Side-chain replacements in a minibinder against an HPt domain-containing protein

The binder covers a mostly helical surface of an HPt domain-containing protein from a Saprospiraceae bacterium. Leucine, isoleucine, methionine and aromatic side chains form a nonpolar patch there, bordered by an acidic stretch of helix and by a group of polar and basic residues.

Target sequence: MEILIDLKLIREIVFRDDQLLKEMLDEWIQDSDLKMNAILEMVKANHTERLFNKIHELKTNFSMIHCPQGIQSCEQIIGFIERQDALDTLELNQLKLILSNVKKQLLNQIEHIK

Starting binder sequence: MLADRLYDRLRRTGAFARAFAARLAGRRSPAQRAGRRRNFERIYRRARRRGFAALSEVERYRLIFGLAIFGPDYPDIPDELFDDMEAWDREYR

The two are predicted to dock like this:
Amino acid sequence: MEILIDLKLIREIVFRDDQLLKEMLDEWIQDSDLKMNAILEMVKANHTERLFNKIHELKTNFSMIHCPQGIQSCEQIIGFIERQDALDTLELNQLKLILSNVKKQLLNQIEHIK
Amino acid sequence: MLADRLYDRLRRTGAFARAFAARLAGRRSPAQRAGRRRNFERIYRRARRRGFAALSEVERYRLIFGLAIFGPDYPDIPDELFDDMEAWDREYR
Repeated sequence: MEILIDLKLIREIVFRDDQLLKEMLDEWIQDSDLKMNAILEMVKANHTERLFNKIHELKTNFSMIHCPQGIQSCEQIIGFIERQDALDTLELNQLKLILSNVKKQLLNQIEHIK
Repeated sequence: MLADRLYDRLRRTGAFARAFAARLAGRRSPAQRAGRRRNFERIYRRARRRGFAALSEVERYRLIFGLAIFGPDYPDIPDELFDDMEAWDREYR
């Protein structure tokens, strides 16, 4: 599965300033990692309401970089939570893989910014 | 402390605006900061006059991040504006 990102929105948000872009992408990575770790803990602890809110936060992060696979993965998990269905490790592992892929692409982008 | 209330409201939008605002505010020339403030004020006035929904996606994010940077200087930010930001965040559900 090819994981797509598009940074046009973020570049416009930061006024096309390359230093701001680099800082924004660094913050995106750190914030998304914290959110993914919190999600994993909330699943283990069965904290459904907190989990719902945290998944929404991560979905917004994927929206800022126009990553449809990340958005769709988050929406699937939200759907399971809203239906009160058991959340499978498969859905969580998919989200982790998508985030890992996006982080690698972003780190590559950061490396090519002066 | 007003800044802490502001950042709590912005956190609910699902954006990482507070961490970005701290870095942006501390690392820009006075001219760049003044230009960013003028852009923010234009967007902020439009949002107050016509509502958050009238803003483009770029303008919405610039408003959110601009509030993280400049919001402490604007004590009368309407609760309705934050409510609209939170509602917009929920639309990505």

The 93-residue binder meets this surface with its second, third and fourth helices, nearby loops and its C-terminal end. Each step makes one or two replacements in the current lead, meaning the best design so far, and is compared with that lead. Nothing here has been tested at the bench: all structures and effects on binding are computed.

Step 1 combines G14→T with Y61→I, and the predicted effect is strongly negative. In the starting binder, loop residue G14 only grazes target T60 and N61, while Y61 in helix 4 rests against target L9, I13 and M64. The variant cannot be placed reliably on the target. Isoleucine may be too short to span that nonpolar patch, although threonine could also disturb the loop. Neither replacement is kept.

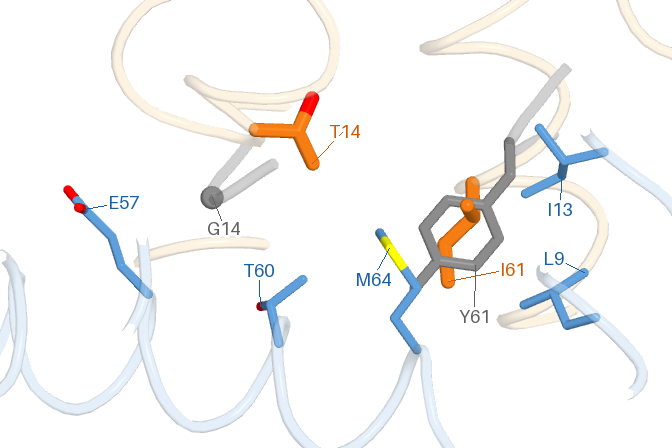
Y61→I and G14→T near target L9, I13, E57, T60 and M64, with old side chains in gray, new ones in orange and target residues in blue. Throughout, dashed lines are the polar contacts of just the one model drawn; a bond that most other predictions lack is treated as absent in the text.

Step 2, L67→M in helix 4, is expected to reduce affinity. Neither side chain has a lasting contact with the target, but binder R93 loses a backbone hydrogen bond to target K59. The more flexible methionine may alter the binder's own packing, an indirect effect that the contacts cannot establish. L67 stays.

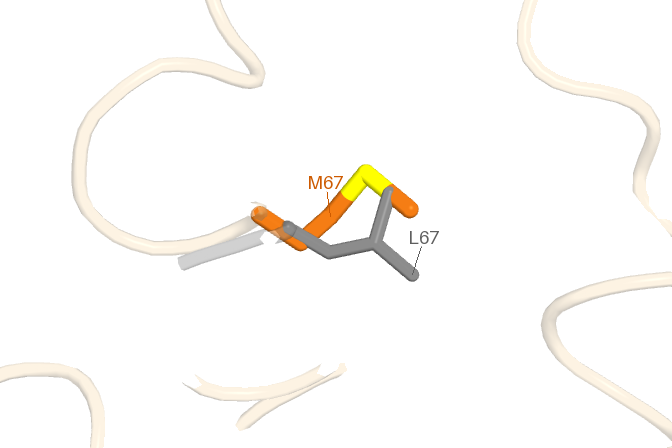
L67→M, with no target residue close enough to be drawn.

Step 3 makes T13→V in helix 1 and is predicted to boost binding. Threonine brushes target T60, whereas valine, with a methyl in place of the hydroxyl, has no persistent partner. The gains appear near the binder's C-terminus, where D89 forms a backbone hydrogen bond to target H56 and R93 settles against target T60. The benefit therefore seems indirect. This variant becomes the current lead.

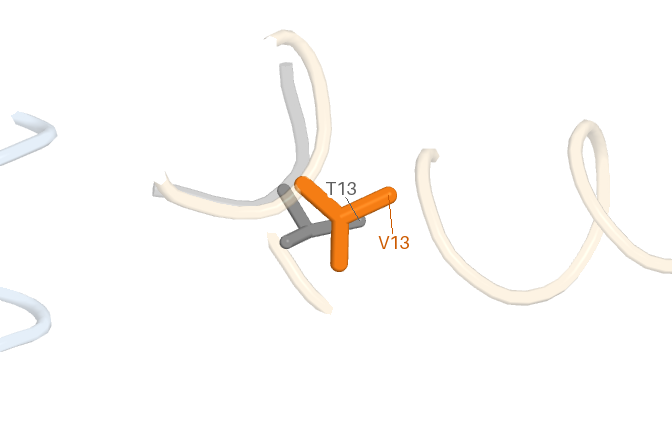
T13→V, with no target residue near enough to appear.

Step 4, M85→I in helix 5, gives what is expected to be a weaker binder. Neither residue engages the target steadily, yet the contacts gained in step 3 disappear. Instead, binder Y92 makes a backbone hydrogen bond to target K59, and binder R93 lies against target H56. A β-branched residue may shift this helix and the tail beyond it. M85 is retained.

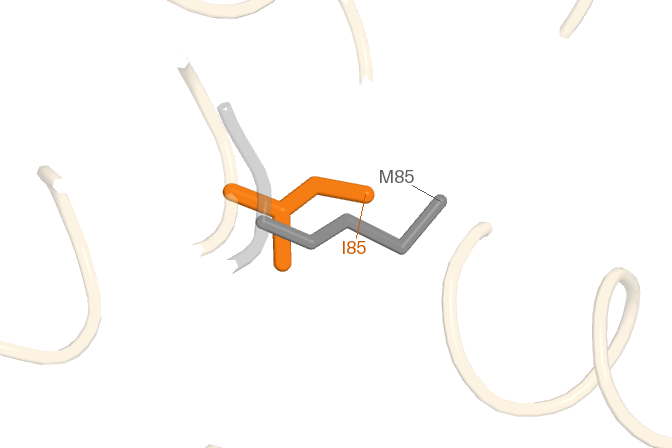
M85→I, with no target residue within drawing range.

Step 5 pairs F16→R with R28→E and is expected to hurt greatly. Both are loop positions: binder F16 nestles among target M24, E27, W28, D31 and M64, and binder R28 touches target L20 and forms a salt bridge with target E23. No dependable arrangement emerges for the variant. A charge in the partly nonpolar pocket, repulsion between glutamates, or both could be responsible. The pair is discarded.

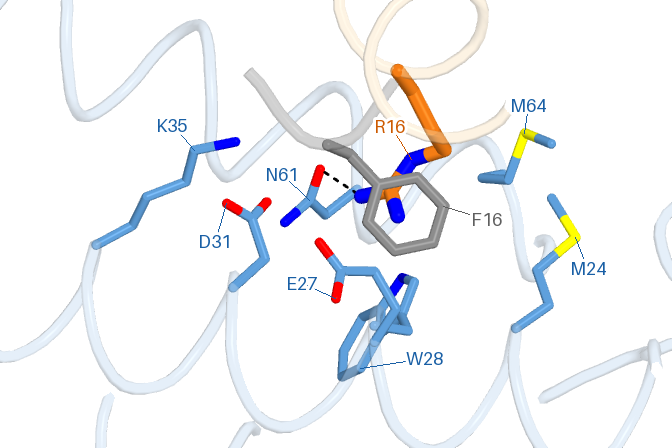
F16→R among target M24, E27, W28, D31, K35, N61 and M64.

Step 6 introduces L2→E and D89→Q, which together are expected to enhance affinity. Position 2, in the N-terminal loop, has no regular target contact either way. In helix 5, Q89 keeps the hydrogen bond to target T60 and also leans on that residue, while giving up the backbone bond to target H56. Binder G14 gains a backbone hydrogen bond to target K35, and binder R90 and Y92 meet target H56 and S63, respectively, though binder R93 leaves target T60. The longer, neutral amide may fit better here, but its share is not isolated. Both replacements enter the current lead.

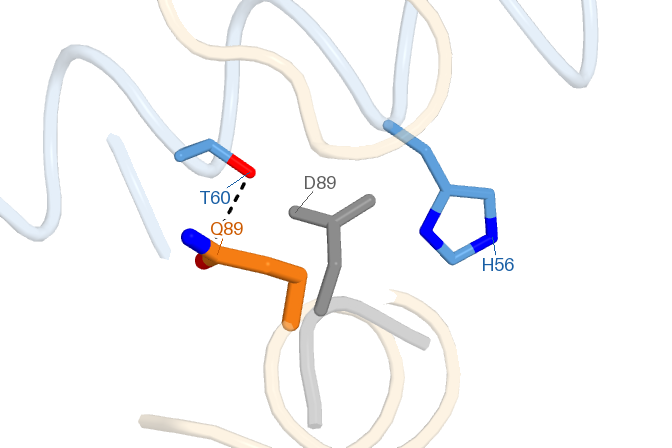
D89→Q beside target H56 and T60.

Step 7, Y61→E with R90→V, is predicted to diminish binding sharply. Binder Y61 covers target L9, I13 and M64, while R90 in helix 5 lies on target H56 and hydrogen-bonds to target N53 and, through a backbone bond, K59. The variant's position on the target is unresolved. Burying a carboxylate among nonpolar side chains is probably costly, and valine lacks arginine's reach and polar end. The current lead is unchanged.

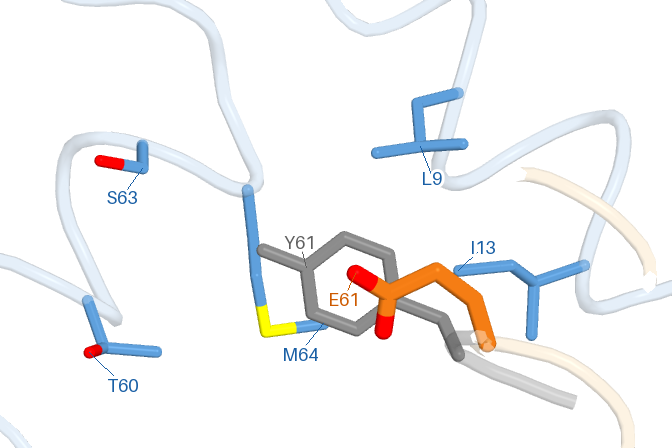
Y61→E near target L9, I13, T60, S63 and M64.

In step 8, R23→K and R62→Y have a large negative predicted effect. From helix 2, R23 touches target E23 and forms salt bridges with target D26 and E27; lysine sustains none of this despite its equal charge. In helix 4, Y62 preserves arginine's packing against target I13 and F15 and its hydrogen bond to the backbone of target E12, but not that to I13. Binder R36 and N39 also lose their respective links to target D17 and F15. Arginine's ability to donate hydrogen bonds in several directions may matter at both sites, and both arginines stay.

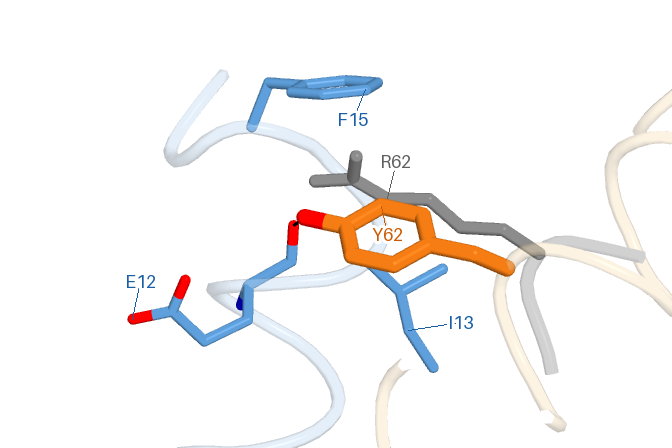
R62→Y beside target E12, I13 and F15.

Step 9, N39→Q in helix 3, is expected to hurt. Both amides sit against target F15, so the contacts do not explain the difference. The extra methylene may simply add flexibility without adding an interaction. N39 is kept.

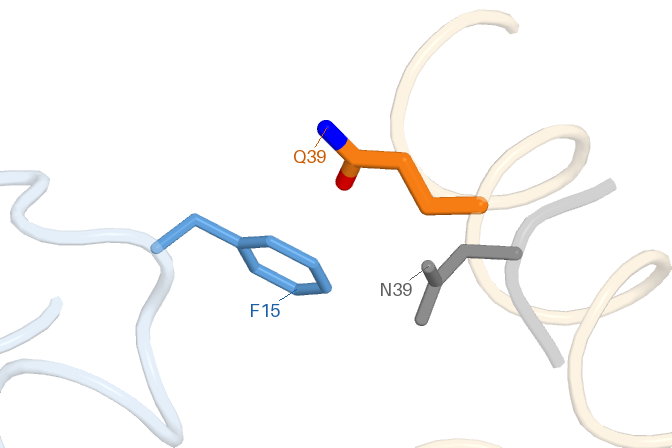
N39→Q next to target F15.

Step 10 joins F20→K to R62→Y, and the result is expected to be a far weaker binder. In the current lead, F20 in helix 2 lies across target E23 and M24, and R62 holds the target backbone at E12 and I13. The variant has no trustworthy bound structure. Lysine is probably a poor substitute for a ring against methionine, but R62→Y is shared with step 8 and could account for much of both losses. Neither is carried forward.

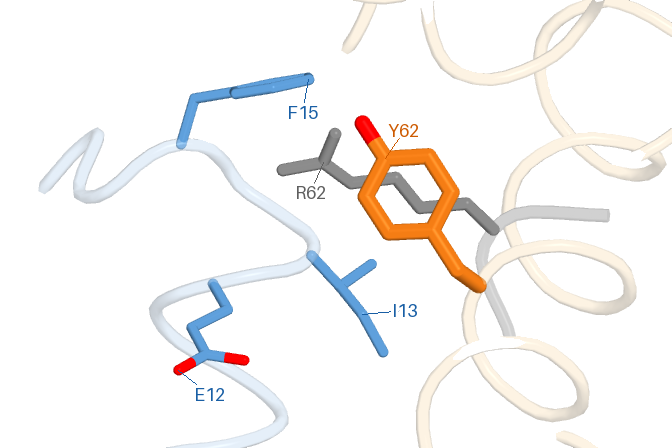
R62→Y with target E12, I13 and F15.

Step 11, F16→K with E57→M, is expected to reduce affinity substantially. Binder K16 only skims target E27 and D31, abandoning the ring's contacts with target M24, W28, N61 and M64. In helix 4, M57 meets target L9 just as the glutamate does. Other contacts rearrange, with binder F65 leaving target M64 and binder Q89 losing its hydrogen bond to target T60. Taken with step 5, this suggests that the pocket prefers a ring to a positive charge despite its acidic rim, although neither step changes F16 alone. The variant is set aside.

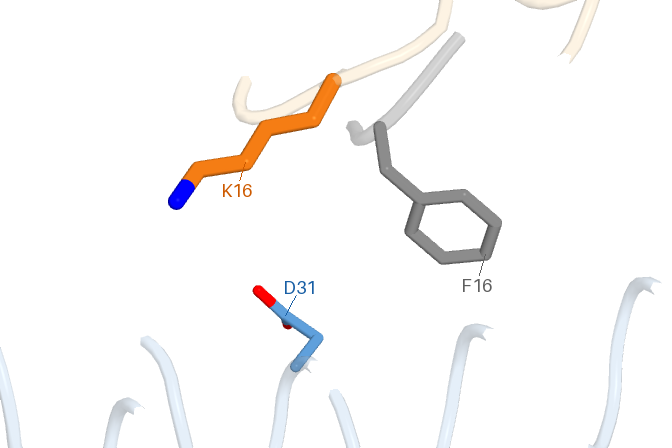
F16→K near target D31, with the old binder superimposed on the new pose.

Step 12 makes M1→D and Y92→Q in the terminal loops and is predicted to diminish binding. Position 1 has no stable target partner in either form. Binder Q92 keeps tyrosine's contact with target S63 and adds a backbone hydrogen bond to target K59, while binder F20 reaches target L20 and binder R28 pairs with target E23. These gains leave the outcome unexplained and show that added contacts need not improve a design. Both replacements are dropped.

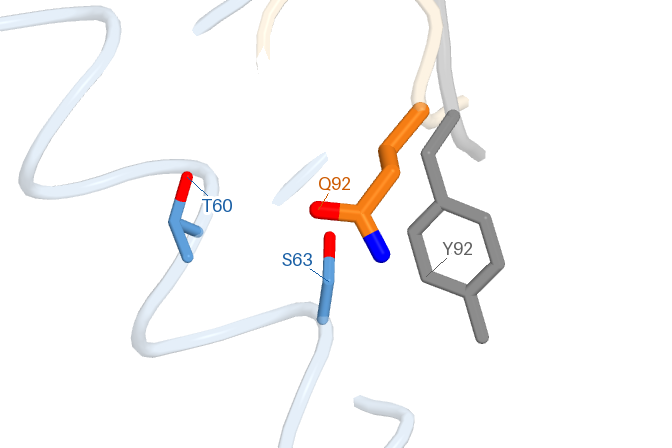
Y92→Q beside target T60 and S63.

Step 13 combines R11→D with F65→H, and the predicted effect is positive. Position 11 in helix 1 has only glancing contact with target E57 before and after. In helix 4, F65 touches target I13, M24 and M64, whereas the smaller, more polar histidine retains only M24. Binder R23 now packs against target E27, binder E91 gains a backbone hydrogen bond to target K59, and binder Y92 moves from target S63 to E75. The links from binder G14 to target K35 and from binder R93 to target E75 disappear. A small resettling of the interface may explain the gain, which cannot be assigned to either replacement alone. Both join the current lead.

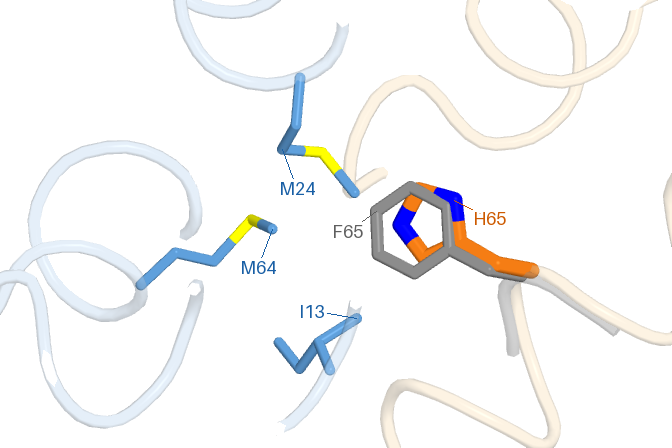
F65→H near target I13, M24 and M64.

Step 14, F20→A with R90→A, is expected to hurt severely. Binder A20 still reaches target M24 but not E23, and binder A90 loses the hydrogen bond to target N53 and scarcely meets H56 or K59. Along helix 2, R23 and L24 give up some contacts with the target's acidic stretch, although binder R28 gains a salt bridge to target E23. Shortening both side chains probably removes support in separate parts of the interface. F20 and R90 remain.

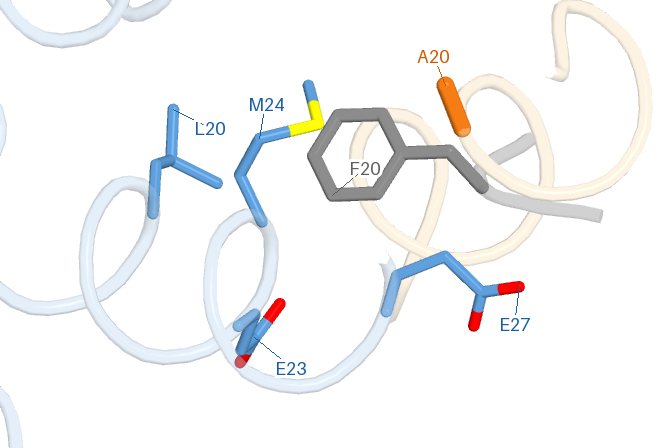
F20→A near target L20, E23, M24 and E27.

Step 15, Y61→D, is predicted to diminish binding drastically. The ring that covers target L9, I13 and M64 gives way to a short, charged side chain, and no reliable placement is found. Because this replacement is made alone, it ties the loss to position 61. The likely need is for a large, mostly nonpolar surface, which also fits the isoleucine and glutamate variants of steps 1 and 7. Y61 is retained.

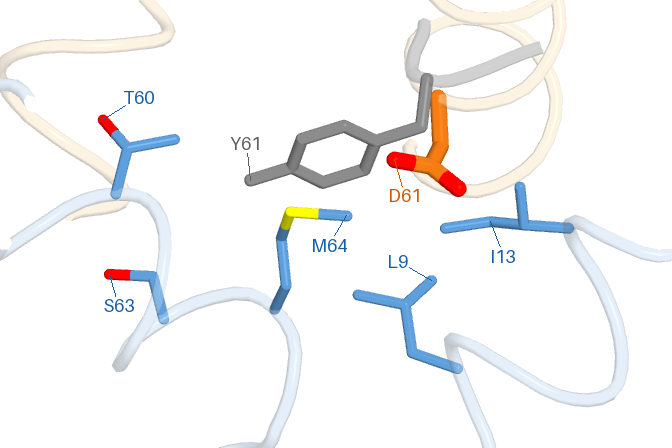
Y61→D near target L9, I13, T60, S63 and M64, with the variant superimposed on the earlier design's pose.

Step 16 makes E57→D and Y92→W, giving what is expected to be a weaker binder. The shorter binder D57 hardly reaches target L9. Binder W92 sits on target S63 instead of E75 and makes a backbone hydrogen bond to target K59, while binder E91 loses its own and binder R93 gains a salt bridge to target E75. Either the reduced packing or the rearranged tail could underlie the decline. The current lead stands.

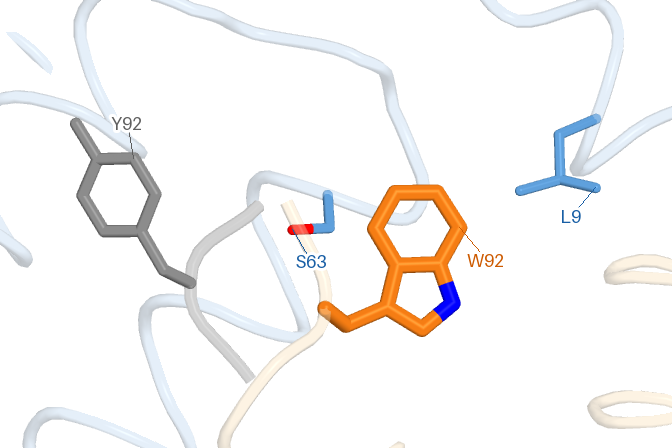
Y92→W with target L9 and S63, with the old binder overlaid on the new pose.

Step 17, R23→G, is expected to reduce affinity by a wide margin. Binder R23 lies along target E23, D26 and E27 and forms salt bridges with each, all of which glycine forfeits. Binder A19 also parts from target E27, and a new salt bridge from binder R28 to target E23 does not compensate. Lost charge pairing is the probable cause, consistent with the disengaged lysine of step 8, and glycine may also loosen helix 2. R23 is kept.

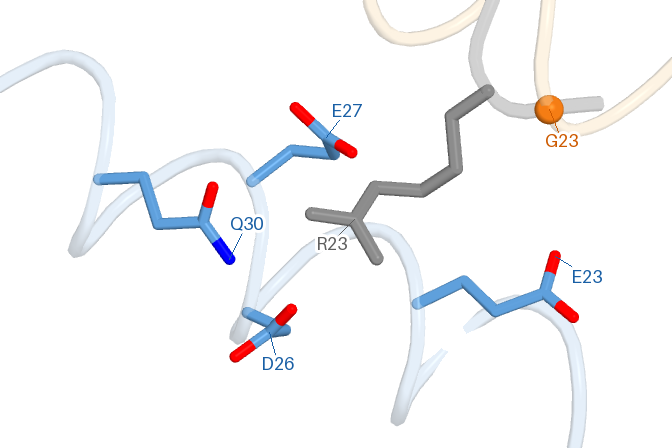
R23→G facing target E23, D26, E27 and Q30.

The best design overall is that of step 13, which carries L2→E, R11→D, T13→V, F65→H and D89→Q. It is expected to be a much stronger binder than the starting design, and its interface is modelled with confidence.

Final binder sequence: MEADRLYDRLDRVGAFARAFAARLAGRRSPAQRAGRRRNFERIYRRARRRGFAALSEVERYRLIHGLAIFGPDYPDIPDELFDDMEAWQREYR

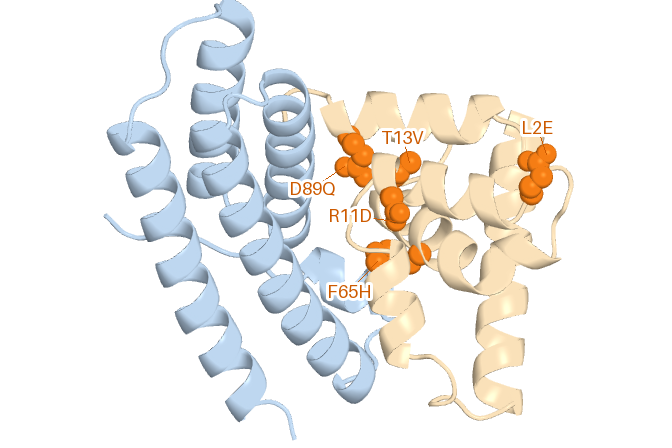
The whole final complex, with the target in pale blue, the binder in pale orange and side chains that differ from the start as orange spheres.

The predictions favor aromatic side chains over the target's nonpolar patch: binder Y61 on target L9, I13 and M64, binder F16 by target M24, W28 and M64, and binder F20 on target M24. Around it they favor arginines, with binder R23 facing target E23, D26 and E27, binder R62 bonding to the target backbone at E12 and I13, and binder R90 reaching target N53 and H56. The evidence is most direct for Y61 and R23, since the others change only in pairs. Asparagine is preferred to glutamine at binder position 39, beside target F15, and valine to threonine at position 13. Binder H65 against target M24 and binder Q89 against target T60 each belong to a favorable pair of replacements.

The predictions argue against putting charged or smaller side chains at binder positions 16, 20 and 61, and against exchanging the interface arginines, even for lysine at position 23. They also disfavor the seemingly mild replacements tried at binder L67 and M85, which appear to matter without directly holding the target.